The target was a DUF2622 domain-containing protein from an unclassified Janthinobacterium, possibly a single domain of it.

Target sequence: MAYFTTRVELHGASAADYTLLHEKMEAMGFTDTIVGDNGVRFKMSPGEYNFEGTATIEQVGLAAKAAATQTNRNWAVFVSEAVKRSWEGLQII

Starting binder: QLTAKERRENELLAIILRVSEKHDIDYNAYLSIADLVELVEELAALGDDEEAMEAKFLEFIEEVARRR

All structures were modelled, and all binding effects were predicted from those models rather than measured.

The first mutant combined E6G, L13I and L36F in the binder, and predicted affinity fell sharply. In the parent sequence, L13 on helix 1 lay against target L62, K65 and A66, L36 on helix 2 also met L62, and E6 only grazed K65. The mutant could not be placed reliably, leaving the responsible substitution unclear.

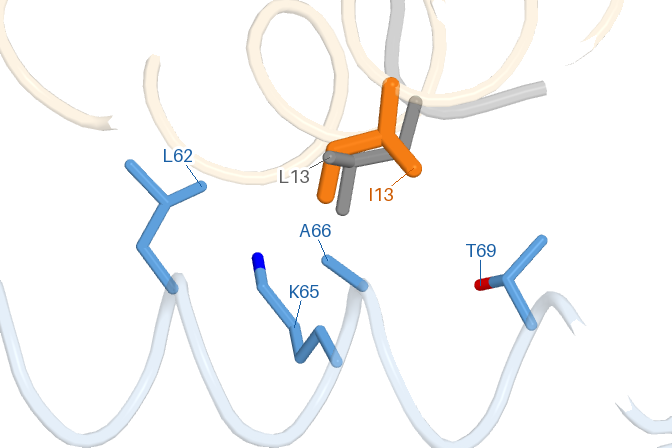
L13I beside target L62, K65, A66 and T69, with the old side chain gray, the new one orange and target residues blue. In every panel, a dashed line is a polar contact in that particular model; the text goes by what most predictions agree on, which may be fewer bonds.

E9L with Y27S was predicted to diminish binding greatly, and gave no dependable pose. Binder E9 had formed a salt bridge with target K65, while loop residue Y27 had rested on and hydrogen-bonded to target Q70. Leucine lacks the charge and serine the reach, so either could have mattered.

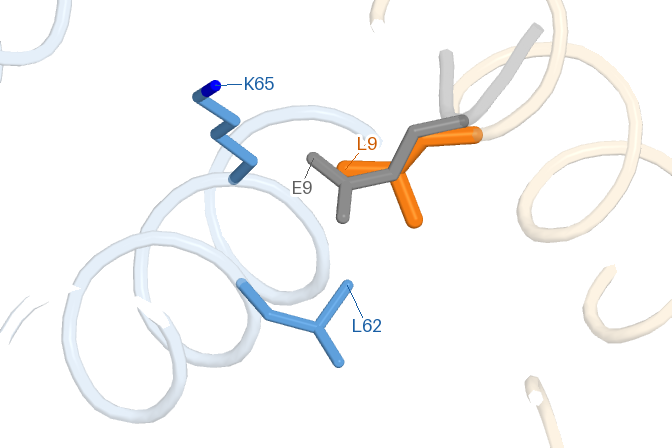
E9L with target L62 and K65.

With A14R, predicted binding was improved, and this mutant became the parent sequence. Both side chains only brushed target T69 from helix 1, so the contacts did not explain the gain.

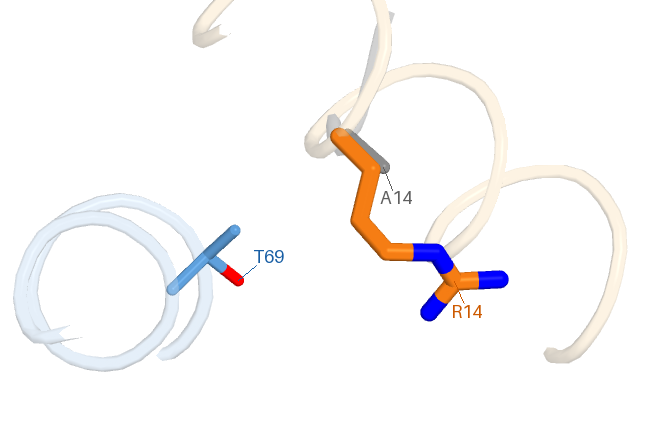
A14R next to target T69.

Predicted affinity was much lower for E9M, E21D and D26L together, with no trustworthy pose. Binder E21 had hardly reached target N72, but E9 and D26 had paired with target K65 and K24. Replacing both acids with hydrophobic residues may have been the cost.

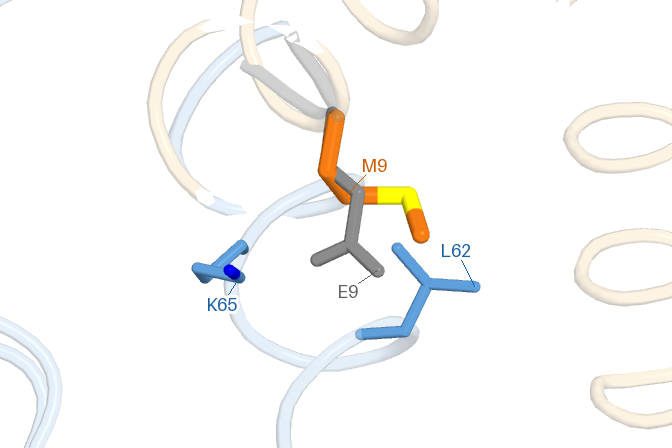
E9M laid onto the earlier pose, with target L62 and K65.

Y27F, I33P and V37S together were expected to reduce affinity. Phenylalanine reached target A66 and Q70 but lacked tyrosine's hydrogen-bonding hydroxyl. Proline kept isoleucine's contacts with target F51, Q59 and A63 and added M28, whereas serine largely gave up valine's packing on Q59 and L62. Binder N10 also left target W75. No single substitution could be blamed.

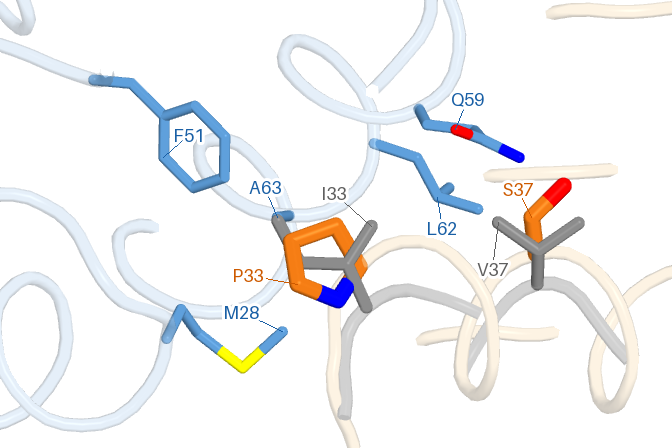
I33P and V37S among target M28, F51, Q59, L62 and A63.

L36F alone strongly reduced predicted binding. Leucine had sat against target L62, and the ring reached M28 and A66 as well. The extra contact did not help, perhaps because a rigid aromatic group was too bulky between the helices.

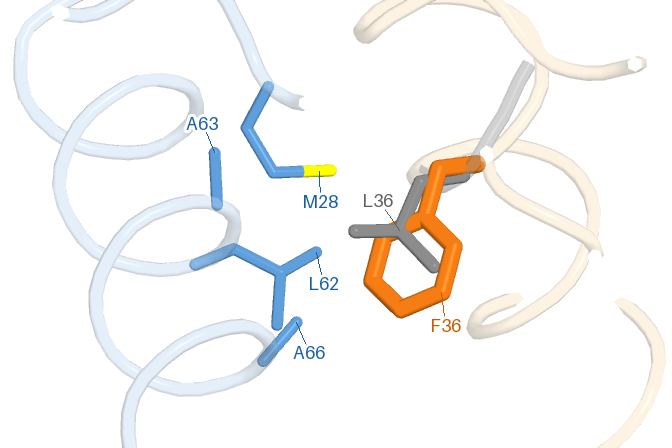
L36F with target M28, L62, A63 and A66.

I33V left predicted binding essentially unchanged and was not kept. Valine covered the same target residues, F51, Q59 and A63, suggesting that isoleucine's extra carbon contributed little on this mostly hydrophobic patch.

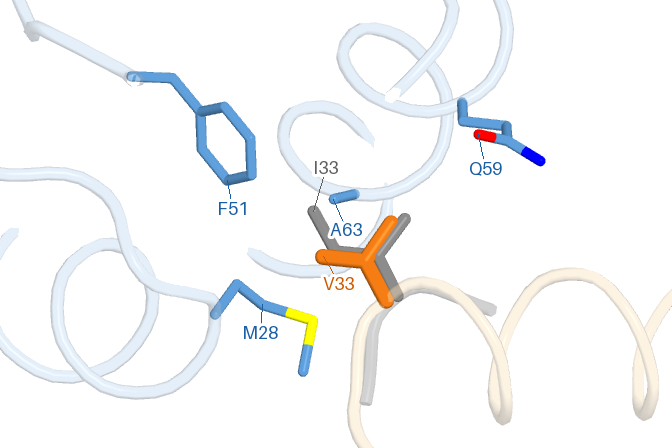
I33V facing target M28, F51, Q59 and A63.

For E9A with L36I, predicted affinity dropped steeply and the pose was uncertain. Alanine could not maintain the salt bridge to target K65, and isoleucine, which branches nearer the backbone, may have fitted target L62 less well than leucine.

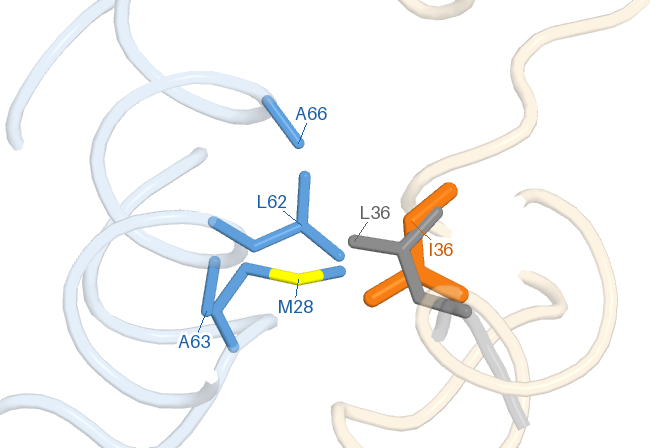
L36I near target M28, L62, A63 and A66.

N28G was predicted to boost binding and joined A14R in the parent sequence. This loop asparagine had leaned on target A27 and hydrogen-bonded to Q70, whereas glycine only skimmed target A27 and M28. Its backbone freedom may have let the loop settle more comfortably, outweighing the lost bond.

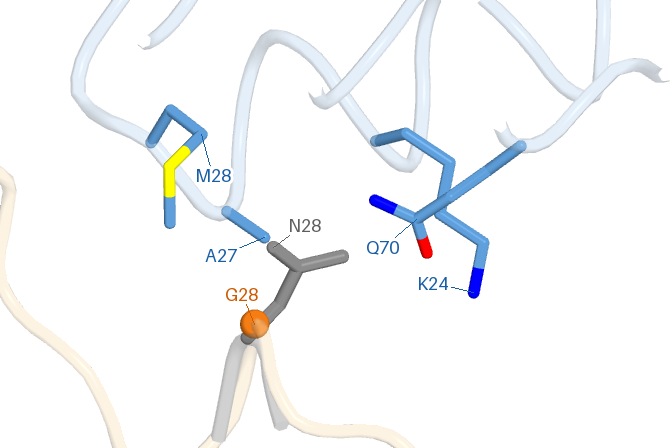
N28G with target K24, A27, M28 and Q70.

L13F gave a far lower predicted affinity and no reliable pose. Leucine had nestled against target L62, A66 and K65, a surface that probably had too little room for a ring.

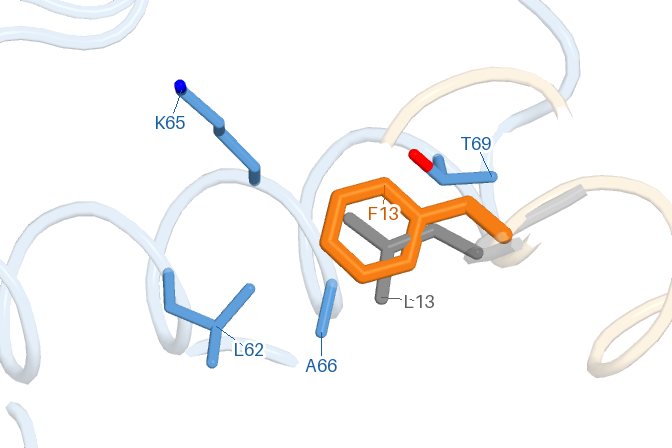
L13F against target L62, K65, A66 and T69.

L13A was expected to reduce affinity greatly. Alanine retained only target L62, and the binder shifted. Its E9 and N10 lost their bonds to target K65, and N10 left W75 for E58. E9 ended up against target T56 and close to the like-charged E58. Leucine's bulk apparently helped hold helix 1 in register.

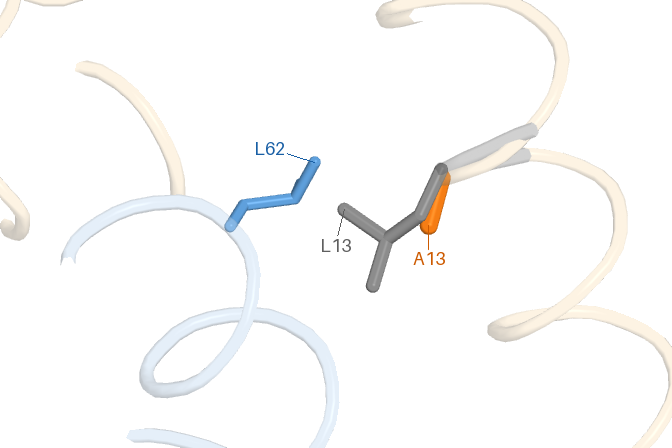
L13A with target L62, the old binder laid onto the new pose.

With V40Q, predicted binding was severely reduced and the binder had no convincing placement. Valine on helix 2 had packed against target L62, a hydrophobic neighbour likely to suit a longer, polar amide poorly.

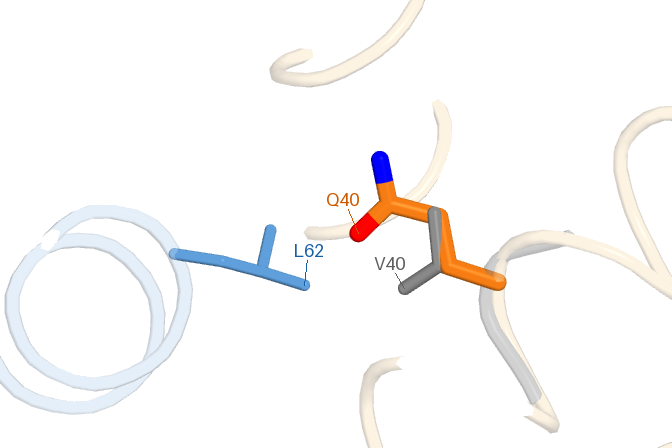
V40Q laid onto the earlier pose, beside target L62.

Pairing E9R with D26M made predicted affinity fall heavily, again without a dependable pose. Neither replacement could keep the salt bridges to target K65 and K24, and arginine might also have repelled K65.

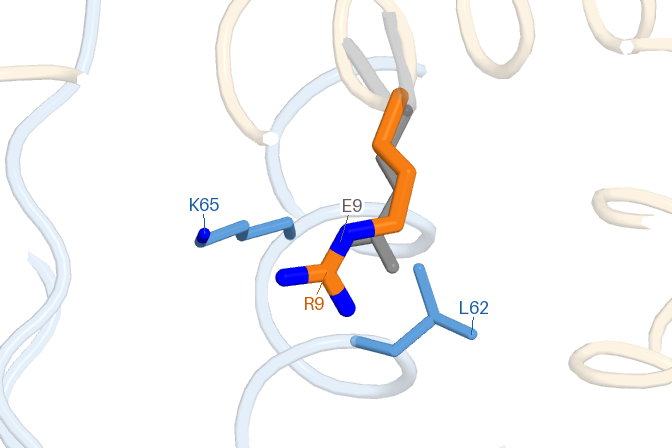
E9R with target L62 and K65.

L13I by itself was predicted to diminish binding substantially. Isoleucine kept target L62, K65 and A66 and added T69, while binder Y27 moved its hydrogen bond from target Q70 to the backbone of A66. Since leucine and isoleucine are the same size, shape seemed to matter here as well as bulk.

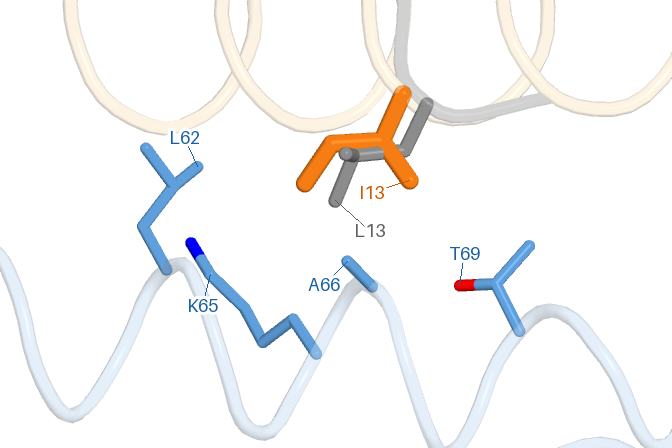
L13I among target L62, K65, A66 and T69.

Predicted affinity was far lower with E6Y, L13I and L36Y. Binder position 6 still scarcely met target K65, isoleucine again added T69, and Y36 spread from L62 onto target M28 and A66. Binder D26 lost its salt bridge to target K24. The result was consistent with the separate predicted penalties for L13I and for a ring at position 36.

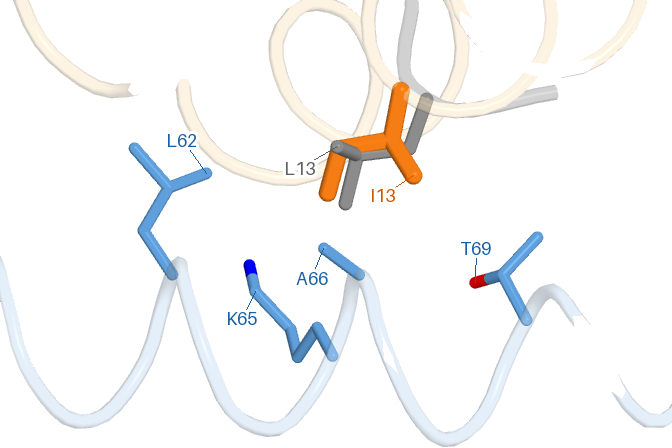
L13I with target L62, K65, A66 and T69.

L17A with I33P was expected to enhance affinity, and both entered the parent sequence. Alanine on helix 1 kept target Q70 but lost T69, and proline retained F51, Q59 and A63. Binder E9 and N10 lost their bonds to target K65, which were evidently dispensable in this background. Proline may have suited the early part of helix 2, but the contacts did not explain the gain, and I33P had earlier appeared in a mutant with lower predicted affinity.

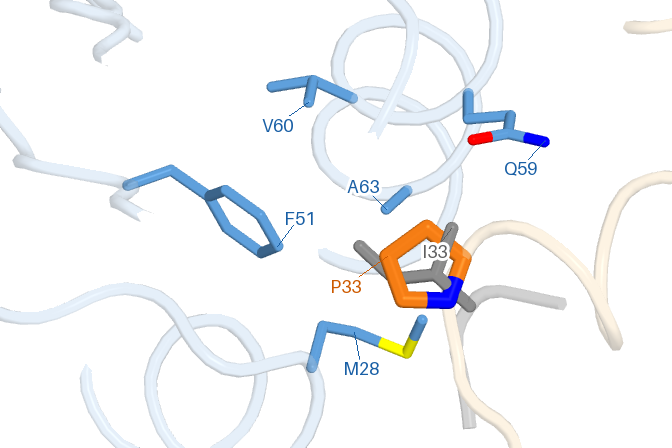
I33P with target M28, F51, Q59, V60 and A63.

E9A together with Y27L reduced predicted binding. Binder position 9 only grazed target L62 before and after. Leucine stayed against target Q70 without tyrosine's hydrogen bond, and binder A17 gained target T69. The loop substitution was the more visible change, though it was not isolated.

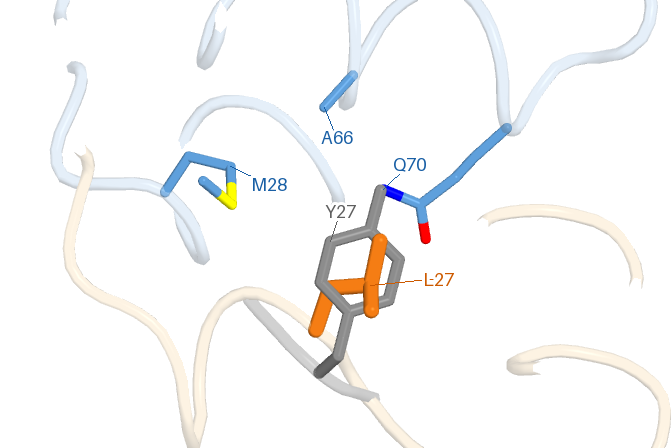
Y27L near target M28, A66 and Q70.

Predicted affinity rose with D26E, Y27P and V37A, and all three were carried forward. The longer glutamate kept the salt bridge to target K24 and also lay against target A27. Proline rested on Q70 without a hydrogen bond, A37 largely withdrew from Q59 and L62, and binder A17 gained target T69. Better reach or a stiffer loop could have helped, but the contributions were inseparable.

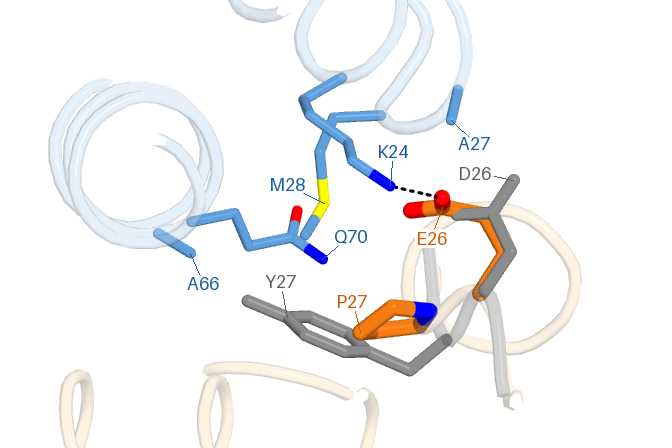
D26E and Y27P with target K24, A27, M28, A66 and Q70.

After A4P, P27Y and A65K, predicted binding was about the same, so the parent sequence stayed. Binder positions 4 and 65 made no lasting target contact. Tyrosine restored the hydrogen bond to target Q70 and reached M28, while binder A17 lost target T69. The restored bond brought no evident net benefit.

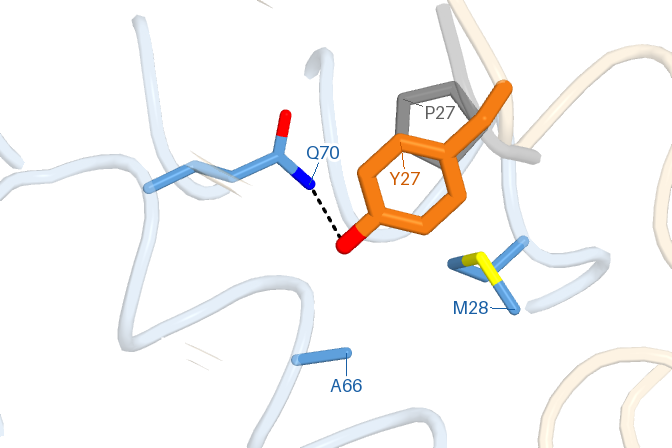
P27Y beside target M28, A66 and Q70.

The best design carried A14R, L17A, D26E, Y27P, N28G, I33P and V37A. Its modelled interface was confident, and its predicted affinity was much higher than that of the starting binder.

Final binder: QLTAKERRENELLRIIARVSEKHDIEPGAYLSPADLAELVEELAALGDDEEAMEAKFLEFIEEVARRR

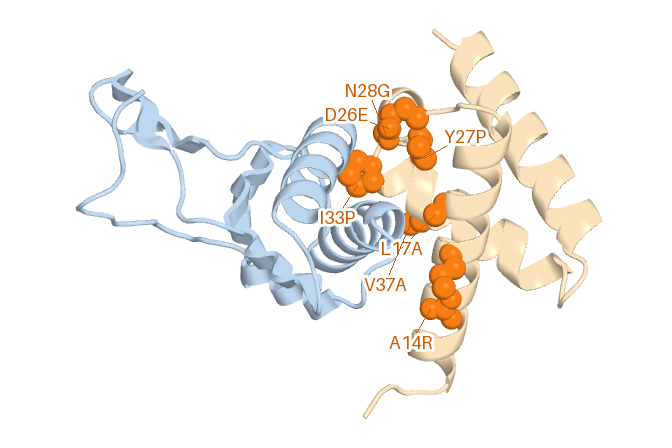
The whole final complex, with the target pale blue, the binder pale orange and side chains that differ from the start as orange spheres.

Overall, the predictions favored a closely fitted aliphatic core around target L62, formed by binder L13, L36 and V40. Position 13, which also covered target K65, A66 and T69, preferred leucine to smaller, aromatic or beta-branched replacements. Aromatic rings at 36 and glutamine at 40 were disfavored, and touching more target residues was no guarantee of higher predicted affinity.

Around that core, the predictions favored a compact nonpolar residue at binder position 33 against target F51, Q59 and A63, and accepted alanine at 17 and 37. Binder R14 was favored beside target T69, while N10 lay against W75. The preferred loop had an acid at 26 facing target K24, proline or tyrosine at 27 against Q70, and glycine at 28. Every mutant replacing E9, or removing the acid at 26, had lower predicted affinity. Both were therefore safer to keep, although those substitutions never came alone and the final design had no E9 salt bridge.